Target: pullulanase-specific type II secretion system component B from Klebsiella pneumoniae.

Target sequence: MDSDTLPPLRYSAHVYASLPEKRSIVLNGKAWTEGDSPLPNLVVEQIQQDVTIFSFNGTTFTLAALEDWPGGKIDEEPKEE

Starting antibody Fv, numbered sequentially along each chain: VH: EVQLVESGGGLVQPKGSLKLSCAASGFSFDDYAMNWVRQAPGKGLEWVARIRTKAFKYATYYADSVKDRFTISRDDSQSMLYLQMNNLKTEDTAMYYCVRENLKIVGYLVTSVLDYWGQGTLVTVSA VL: DIQMTQSTSSLSASLGDRVTISCRASQDIKNNLNWYQQKPDGTVKVLIYYADQLYSGVPSRFSGSGSGTDYSLTISNLEQEDIATYFCQQTSSDIFTFGGGTKLEIK

Predicted structure:
């Protein structure tokens, strides 16, 4: 069981607003807001203007807006630029 | 400018109750987890309680020393943080600080920081 | 709970000195370790976050290092304004904890 590996995420939309409830992102074709869990153990912690902060299995990390996650372990440096 | 102003401290007898308030201004209060930290006279800092944002249904966490006696709460519409303290003990005597928790990005990782602290309000529990 | 230990409770040093303050965690905290300065008037400010990242506006003579369970704060070229108590703090879990503090005095 590879619980430390985060599957690929296709990050296709990013909506920031000053009101938290109006913030959203689209991952893998579905809209998510702060506090949502798009995958088991993956949580949208905060949607900021240019990044989204996530947590996965106790590790908190960022993706830049519209930057896909290619898959892999969070603790390792990303292989792509 | 970020400001956190605590109030409600005072002298109270053991087994008494007291409610502390913290008025926040200068930032979007509802975006931040909030904390209480205390310091007994001549002692170090002790984390007391934490409350998350509405997105996390205001989840709360407590130090073992205050669990079941203290209740942290917040009112986002008024930008207020509260600490209800019940069944007070002499070891609860301390300066109580209202503290903002922020998320800091480090490369692709993120960590929490207690980045703004109020001036504190003094609670004295004495027979 | 994660216990944080600062084995030195106080130290004295001279202006211009280099001092190092140690902090040990009871388990791996994966660099989720912050350093705070409390001035004699009670004012608390963050100095270092994530073990070695300098907070905005903090003089570069402050630095942090370490990993796993062992962390340290170094103050180079000690100045009068550095008279304070220094606390480490972990944020690896949902329950935060502080070390006991190290009081720095200038002799």
């Amino acid at each position: 069981m590879d619980s430390d590996t985060l599957p690929p995420l296709r990050y296709s939309a990013h909506v920031y607003a000053s009101l938290p409830e109006k913030r959203s992102i689209v991952l893998n074709g579905k809209a998510w807001t702060e506090g949502d869990s798009p995958l088991p153990n993956l949580v949208v912690e905060q949607i900021q203007q240019d990044v989204t902060i996530f947590s996965f299995n106790g590790t908190t990390f960022t993706l830049a807006a519209l930057e896909d996650w290619p898959g892999g372990k969070i603790d390792e440096e990303p292989k792509e630029e | 400018e970020v400001q956190l102003v605590e109030s409600g401290g005072g002298l109270v007898q053991p087994k008494g109750s007291l409610k502390l308030s913290c008025a926040a201004s200068g930032f979007s209060f509802d975006d931040y987890a909030m904390n209480w930290v205390r310091q007994a006279p001549g002692k170090g800092l002790e984390w007391v309680a934490r409350i998350r944002t509405k997105a996390f249904k205001y989840a709360t966490y407590y130090a073992d020393s205050v669990k079941d006696r203290f209740t942290i709460s917040r009112d986002d519409s008024q930008s207020m943080l509260y600490l209800q303290m019940n069944n007070l003990k002499t070891e609860d005597t301390a300066m109580y600080y209202c503290v903002r928790e922020n998320l800091k990005i480090v490369g692709y990782l993120v960590t929490s920081v207690l980045d703004y602290w109020g001036q504190g309000t003094l609670v004295t529990v004495s027979a | 709970d994660i216990q944080m230990t600062q084995s030195t409770s106080s130290l004295s040093a001279s202006l211009g000195d280099r001092v190092t303050i140690s902090c040990r965690a009871s388990q791996d905290i994966k660099n989720n370790l912050n350093w705070y300065q409390q001035k004699p008037d009670g004012t608390v400010k963050v100095l270092i976050y994530y073990a070695d990242q300098l907070y905005s506006g903090v003089p570069s003579r402050f630095s942090g290092s370490g990993s796993g369970t062992d962390y340290s704060l170094t103050i180079s070229n000690l100045e009068q304004e550095d008279i304070a108590t220094y606390f480490c703090q972990q944020t690896s879990s949902d329950i935060f904890t502080f070390g006991g503090g190290t009081k720095l005095e200038i002799k």

All structures and changes in binding here come from prediction, not measurement.

## Trial 1

What does VH R52W do to the starting design?

Prediction: It is expected to reduce affinity sharply. VH R52 forms a salt bridge with target E45, and the tryptophan variant cannot be placed reliably. A bulky, neutral ring probably cannot stand in for that charge pair. The starting design remains the parent.

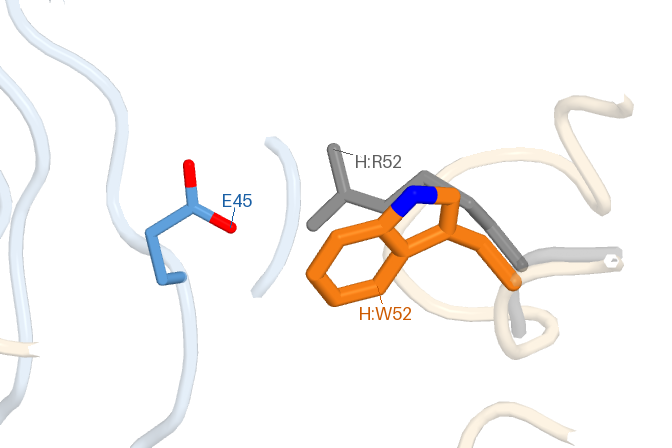
VH R52W near target E45, overlaid on the parent's pose, with the old side chain gray, the new one orange and target residues blue. The close-ups each come from a single predicted structure, whose polar contacts are dashed; only those that persist from model to model count as bonds in the text.

## Trial 2

How does VH I105S, in CDR-H3, fare?

Prediction: It ranks lower and is dropped. Isoleucine rests against target T62, whereas serine meets target A64 in a different pose. The larger, nonpolar side chain may help hold the loop in position.

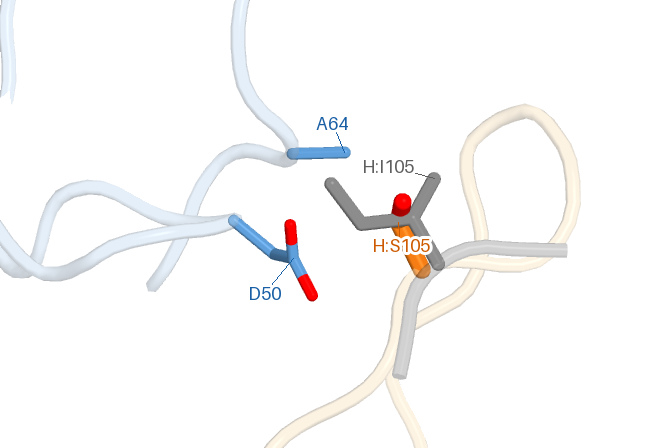
VH I105S with target D50 and A64, the parent overlaid on the new pose.

## Trial 3

What follows from VH Y108R, in the same loop?

Prediction: The modelled interface improves, and this variant becomes the parent. Tyrosine lies against target I74, E77 and P78 and hydrogen-bonds to the backbone of target D75. Arginine trades these for contact with target F61, a salt bridge with E67 and another hydrogen bond to the T62 backbone, while keeping the existing main-chain pairing with T62. Its long, positive side chain seems well matched to this aromatic and acidic patch.

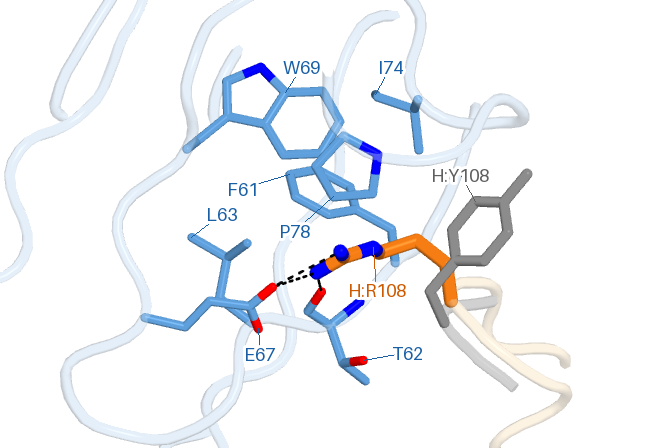
VH Y108R with target F61, T62, E67 and their neighbors.

## Trial 4

What happens with VH R52K and VH R108T together?

Prediction: The pair underperforms badly in silico and is discarded. The parent's arginines form salt bridges with target E45 and E67, respectively, while the variant has no dependable pose. Lysine keeps the charge but lacks arginine's broad hydrogen-bonding head, and threonine loses both charge and reach. Either could be responsible.

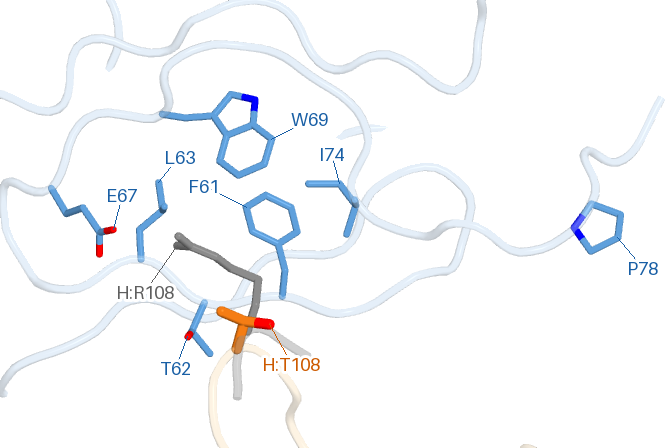
VH R108T with target F61, T62, E67 and nearby residues.

## Trial 5

How does VH R108K combined with VH V110Y compare?

Prediction: It ranks far lower, so the parent stays. VH V110 nestles against target I53, T60 and F61 and pairs its backbone with T60, close to where VH R108 pairs with target T62. The variant's placement is uncertain. Tyrosine may crowd the valine's site, or lysine may fail to reproduce arginine's bonds.

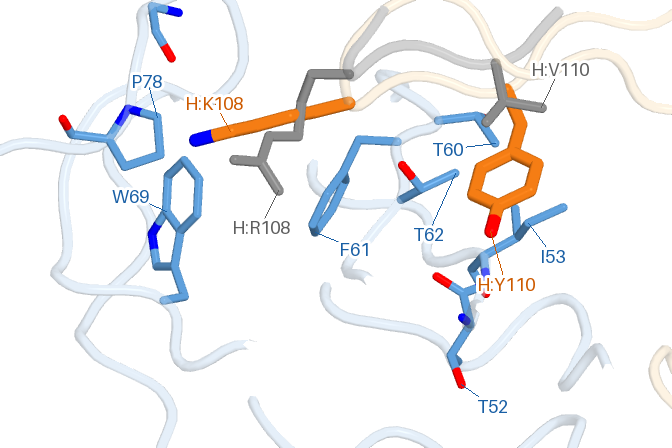
VH R108K and V110Y overlaid on the parent's pose, with target residues including I53, T60, F61 and T62.

## Trial 6

What is the effect of VH G107N with VL K30T?

Prediction: The combination is predicted to be very harmful and is not kept. VH G107 only grazes target T62, as VL K30 does target T59, yet no trustworthy pose emerges for the variant. Such light contacts do not explain the loss, though CDR-H3 may need glycine's backbone freedom.

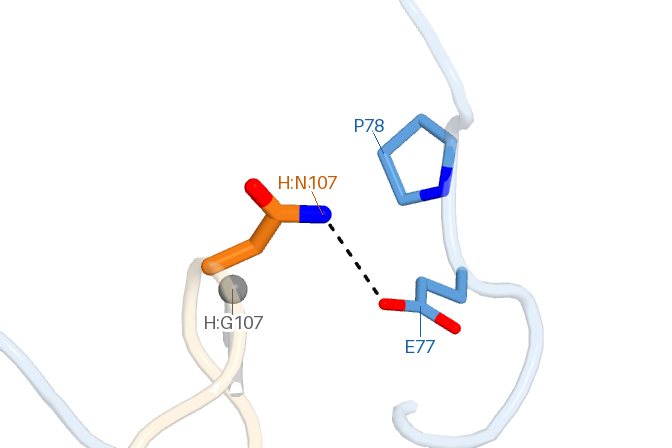
VH G107N with target E77 and P78.

## Trial 7

What comes of VH D30Y in CDR-H1 and VH F56L in CDR-H2?

Prediction: Together they are expected to enhance affinity, and both carry forward. Aspartate hardly reaches target P20, but tyrosine lies against it and hydrogen-bonds to the backbone of target S18. Leucine retains phenylalanine's contact with target E45 while giving up G35 and V43. Aromatic rings sit well against proline, which points to the tyrosine, although neither replacement is tested alone.

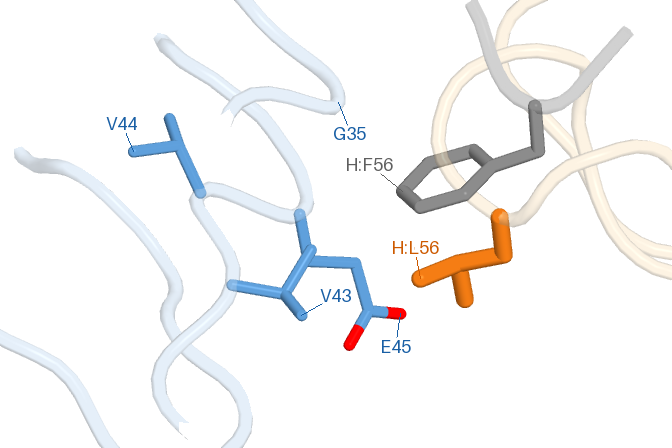
VH F56L with target G35, V43, V44 and E45.

## Trial 8

How do VH T53K and VL N32H perform together?

Prediction: They outperform the parent in silico, and both are adopted. VH T53 has no lasting target contact, while lysine forms a salt bridge with target E34 and a hydrogen bond to the E45 backbone. These plausibly outweigh its closeness to the positive target R23. VL position 32 makes no stable contact before or after, so lysine is the likelier contributor, though its effect is not isolated.

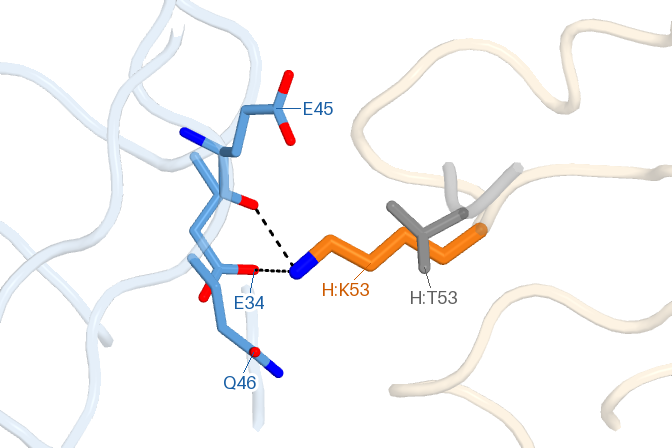
VH T53K with target E34, E45 and Q46.

## Trial 9

What about VH D31E alongside VH R52W?

Prediction: The modelled interface deteriorates greatly, and neither is retained. Glutamate keeps aspartate's salt bridge with target R23 and its proximity to E34, but the backbone hydrogen bond to target Q46 goes. Tryptophan loses the bridge to target E45 and finds no stable substitute. Since VH R52W alone ranks far lower in trial 1, it could account for much of this drop.

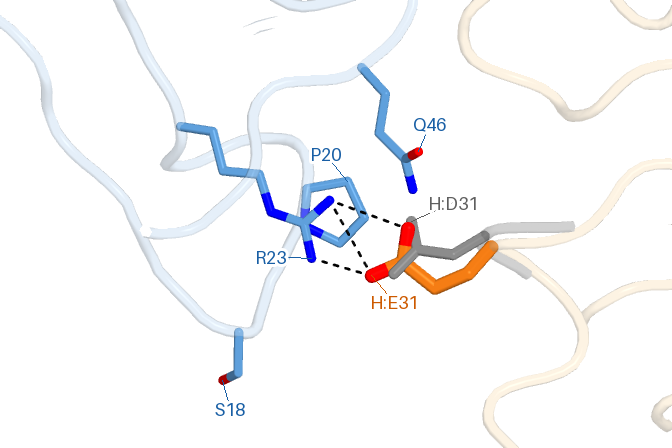
VH D31E with target S18, P20, R23 and Q46.

## Trial 10

Does VL Y50F, in CDR-L2, make a difference?

Prediction: It is predicted to be harmless, ranking about level with the parent, which stays. Neither ring engages the target consistently, so the hydroxyl appears to matter little.

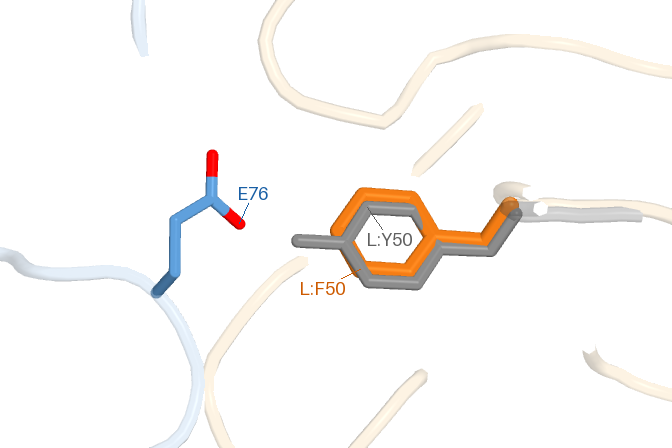
VL Y50F with target E76.

## Trial 11

Where does VH L103I with VL N31D rank?

Prediction: It ranks lower and is set aside. Both leucine and isoleucine touch target I53. VL position 31 gains a contact with target K79, and VH R108 adds a backbone hydrogen bond to target T62. These contacts leave the decline unexplained.

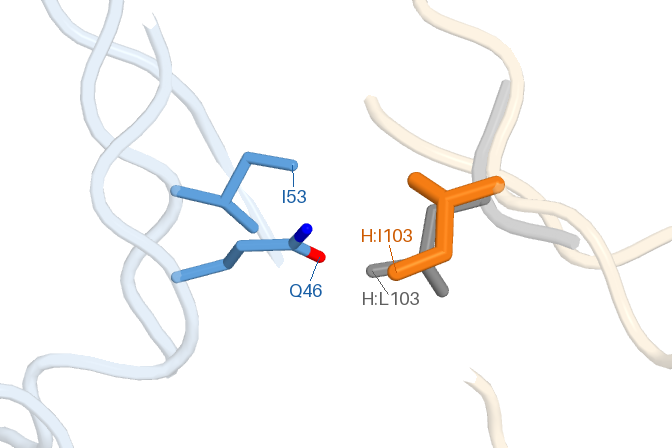
VH L103I with target Q46 and I53.

## Trial 12

What results from VH V110L plus VL Y50I?

Prediction: A large reduction in affinity is expected, so the parent stands. The variant cannot be positioned with confidence. Valine fits against target I53, T60 and F61, whereas VL Y50 has no persistent target contact. As in trial 5, a larger residue at VH 110 may be too bulky, but both trials include a second replacement.

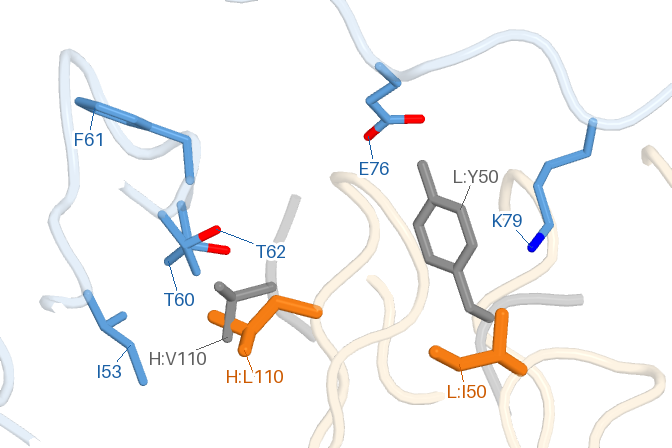
VH V110L and VL Y50I with target I53, T60, F61, T62, E76 and K79.

## Trial 13

How does the interface respond to VH L109G and VL N31R?

Prediction: The modelled interface deteriorates, and both are dropped. Leucine's contact with target D75 gives way to a main-chain hydrogen bond between glycine and target E76, while the new arginine merely brushes target E77. VH I105 gains contact with target V51, but VH V110 loses its backbone pairing with target T60. Glycine may loosen this stretch of CDR-H3.

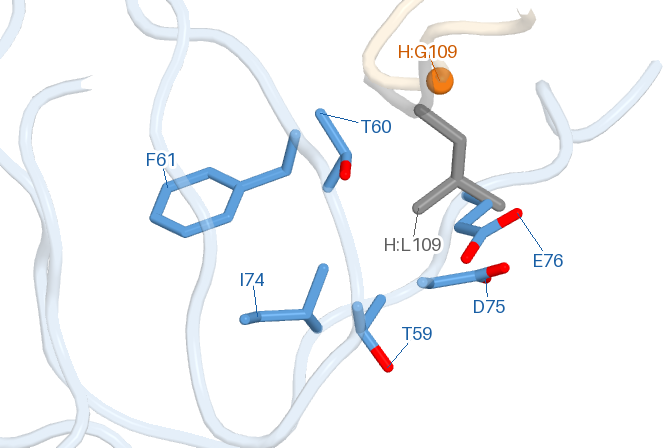
VH L109G with target residues including T60, D75 and E76.

## Trial 14

What do VH D31Y and VH A55P bring?

Prediction: They underperform by a wide margin in silico and are not adopted. Tyrosine touches target P20 and R23 and hydrogen-bonds to R23, but aspartate's salt bridge with R23 and backbone bond to target Q46 disappear. Proline, like alanine, contacts target E34. The lost bonds may be the cause, or proline may strain CDR-H2.

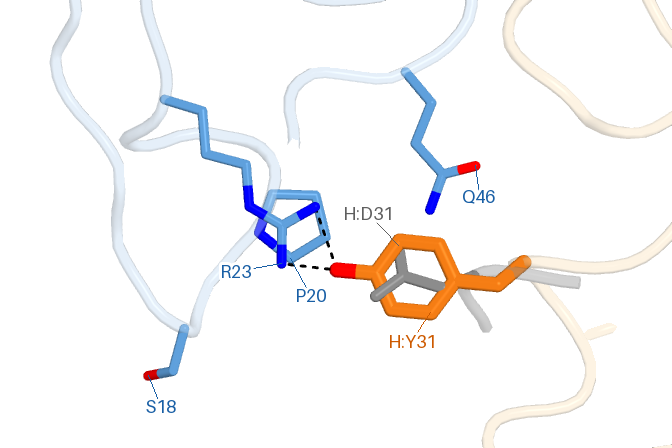
VH D31Y with target S18, P20, R23 and Q46.

## Trial 15

What is the outcome of VH L56V with VH V106T?

Prediction: The pair is predicted to be strongly harmful, leaving the parent unchanged. Valine still touches target E45, and VH position 106 has no regular target contact in either form. However, VH K53 loses its salt bridge with target E34, leaves the vicinity of R23 and hydrogen-bonds to Q46. The shorter valine may disturb its CDR-H2 neighbors, though the threonine could also contribute.

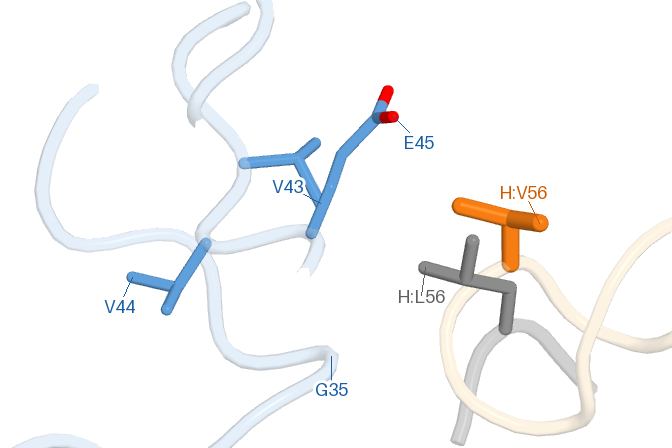
VH L56V with target G35, V43, V44 and E45.

## What the predictions favor

The best design, from trial 8, carries VH D30Y, T53K, F56L and Y108R with VL N32H. It ranks far above the start, and its interface is modelled with confidence.

Final sequence: VH: EVQLVESGGGLVQPKGSLKLSCAASGFSFYDYAMNWVRQAPGKGLEWVARIRKKALKYATYYADSVKDRFTISRDDSQSMLYLQMNNLKTEDTAMYYCVRENLKIVGRLVTSVLDYWGQGTLVTVSA VL: DIQMTQSTSSLSASLGDRVTISCRASQDIKNHLNWYQQKPDGTVKVLIYYADQLYSGVPSRFSGSGSGTDYSLTISNLEQEDIATYFCQQTSSDIFTFGGGTKLEIK

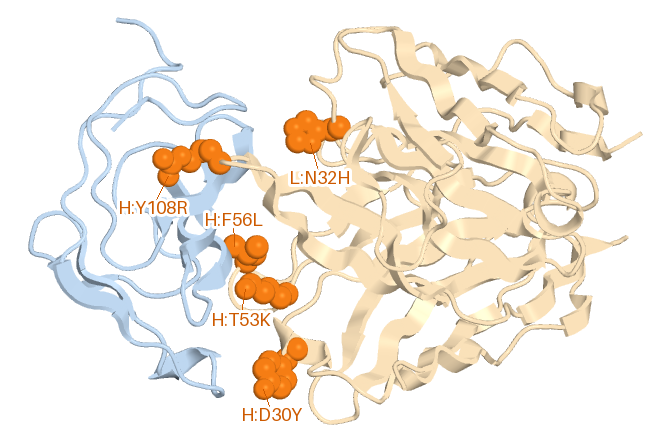
The final complex, with the target pale blue, the binder pale orange and side chains that differ from the start as orange spheres.

The predictions favor a VH-led interface with positive side chains facing the target's glutamates: VH R52 at E45, VH K53 at E34 and VH R108 at E67. The last also touches target F61 and W69. In CDR-H1, they favor acidic VH D31 opposite target R23 and aromatic VH Y30 against target P20.

In CDR-H3, they favor backbone pairing of VH R108 and V110 with target T62 and T60. Nonpolar side chains surround it: VH L103 and compact V110 at target I53, VH I105 at target T62 and VH L109 at target D75.

The clearest replacements to avoid are tryptophan at VH 52 and serine at VH 105. Paired trials also argue, less directly, against enlarging VH G107 or V110, shortening VH L56 or L109, and replacing VH D31 or R108.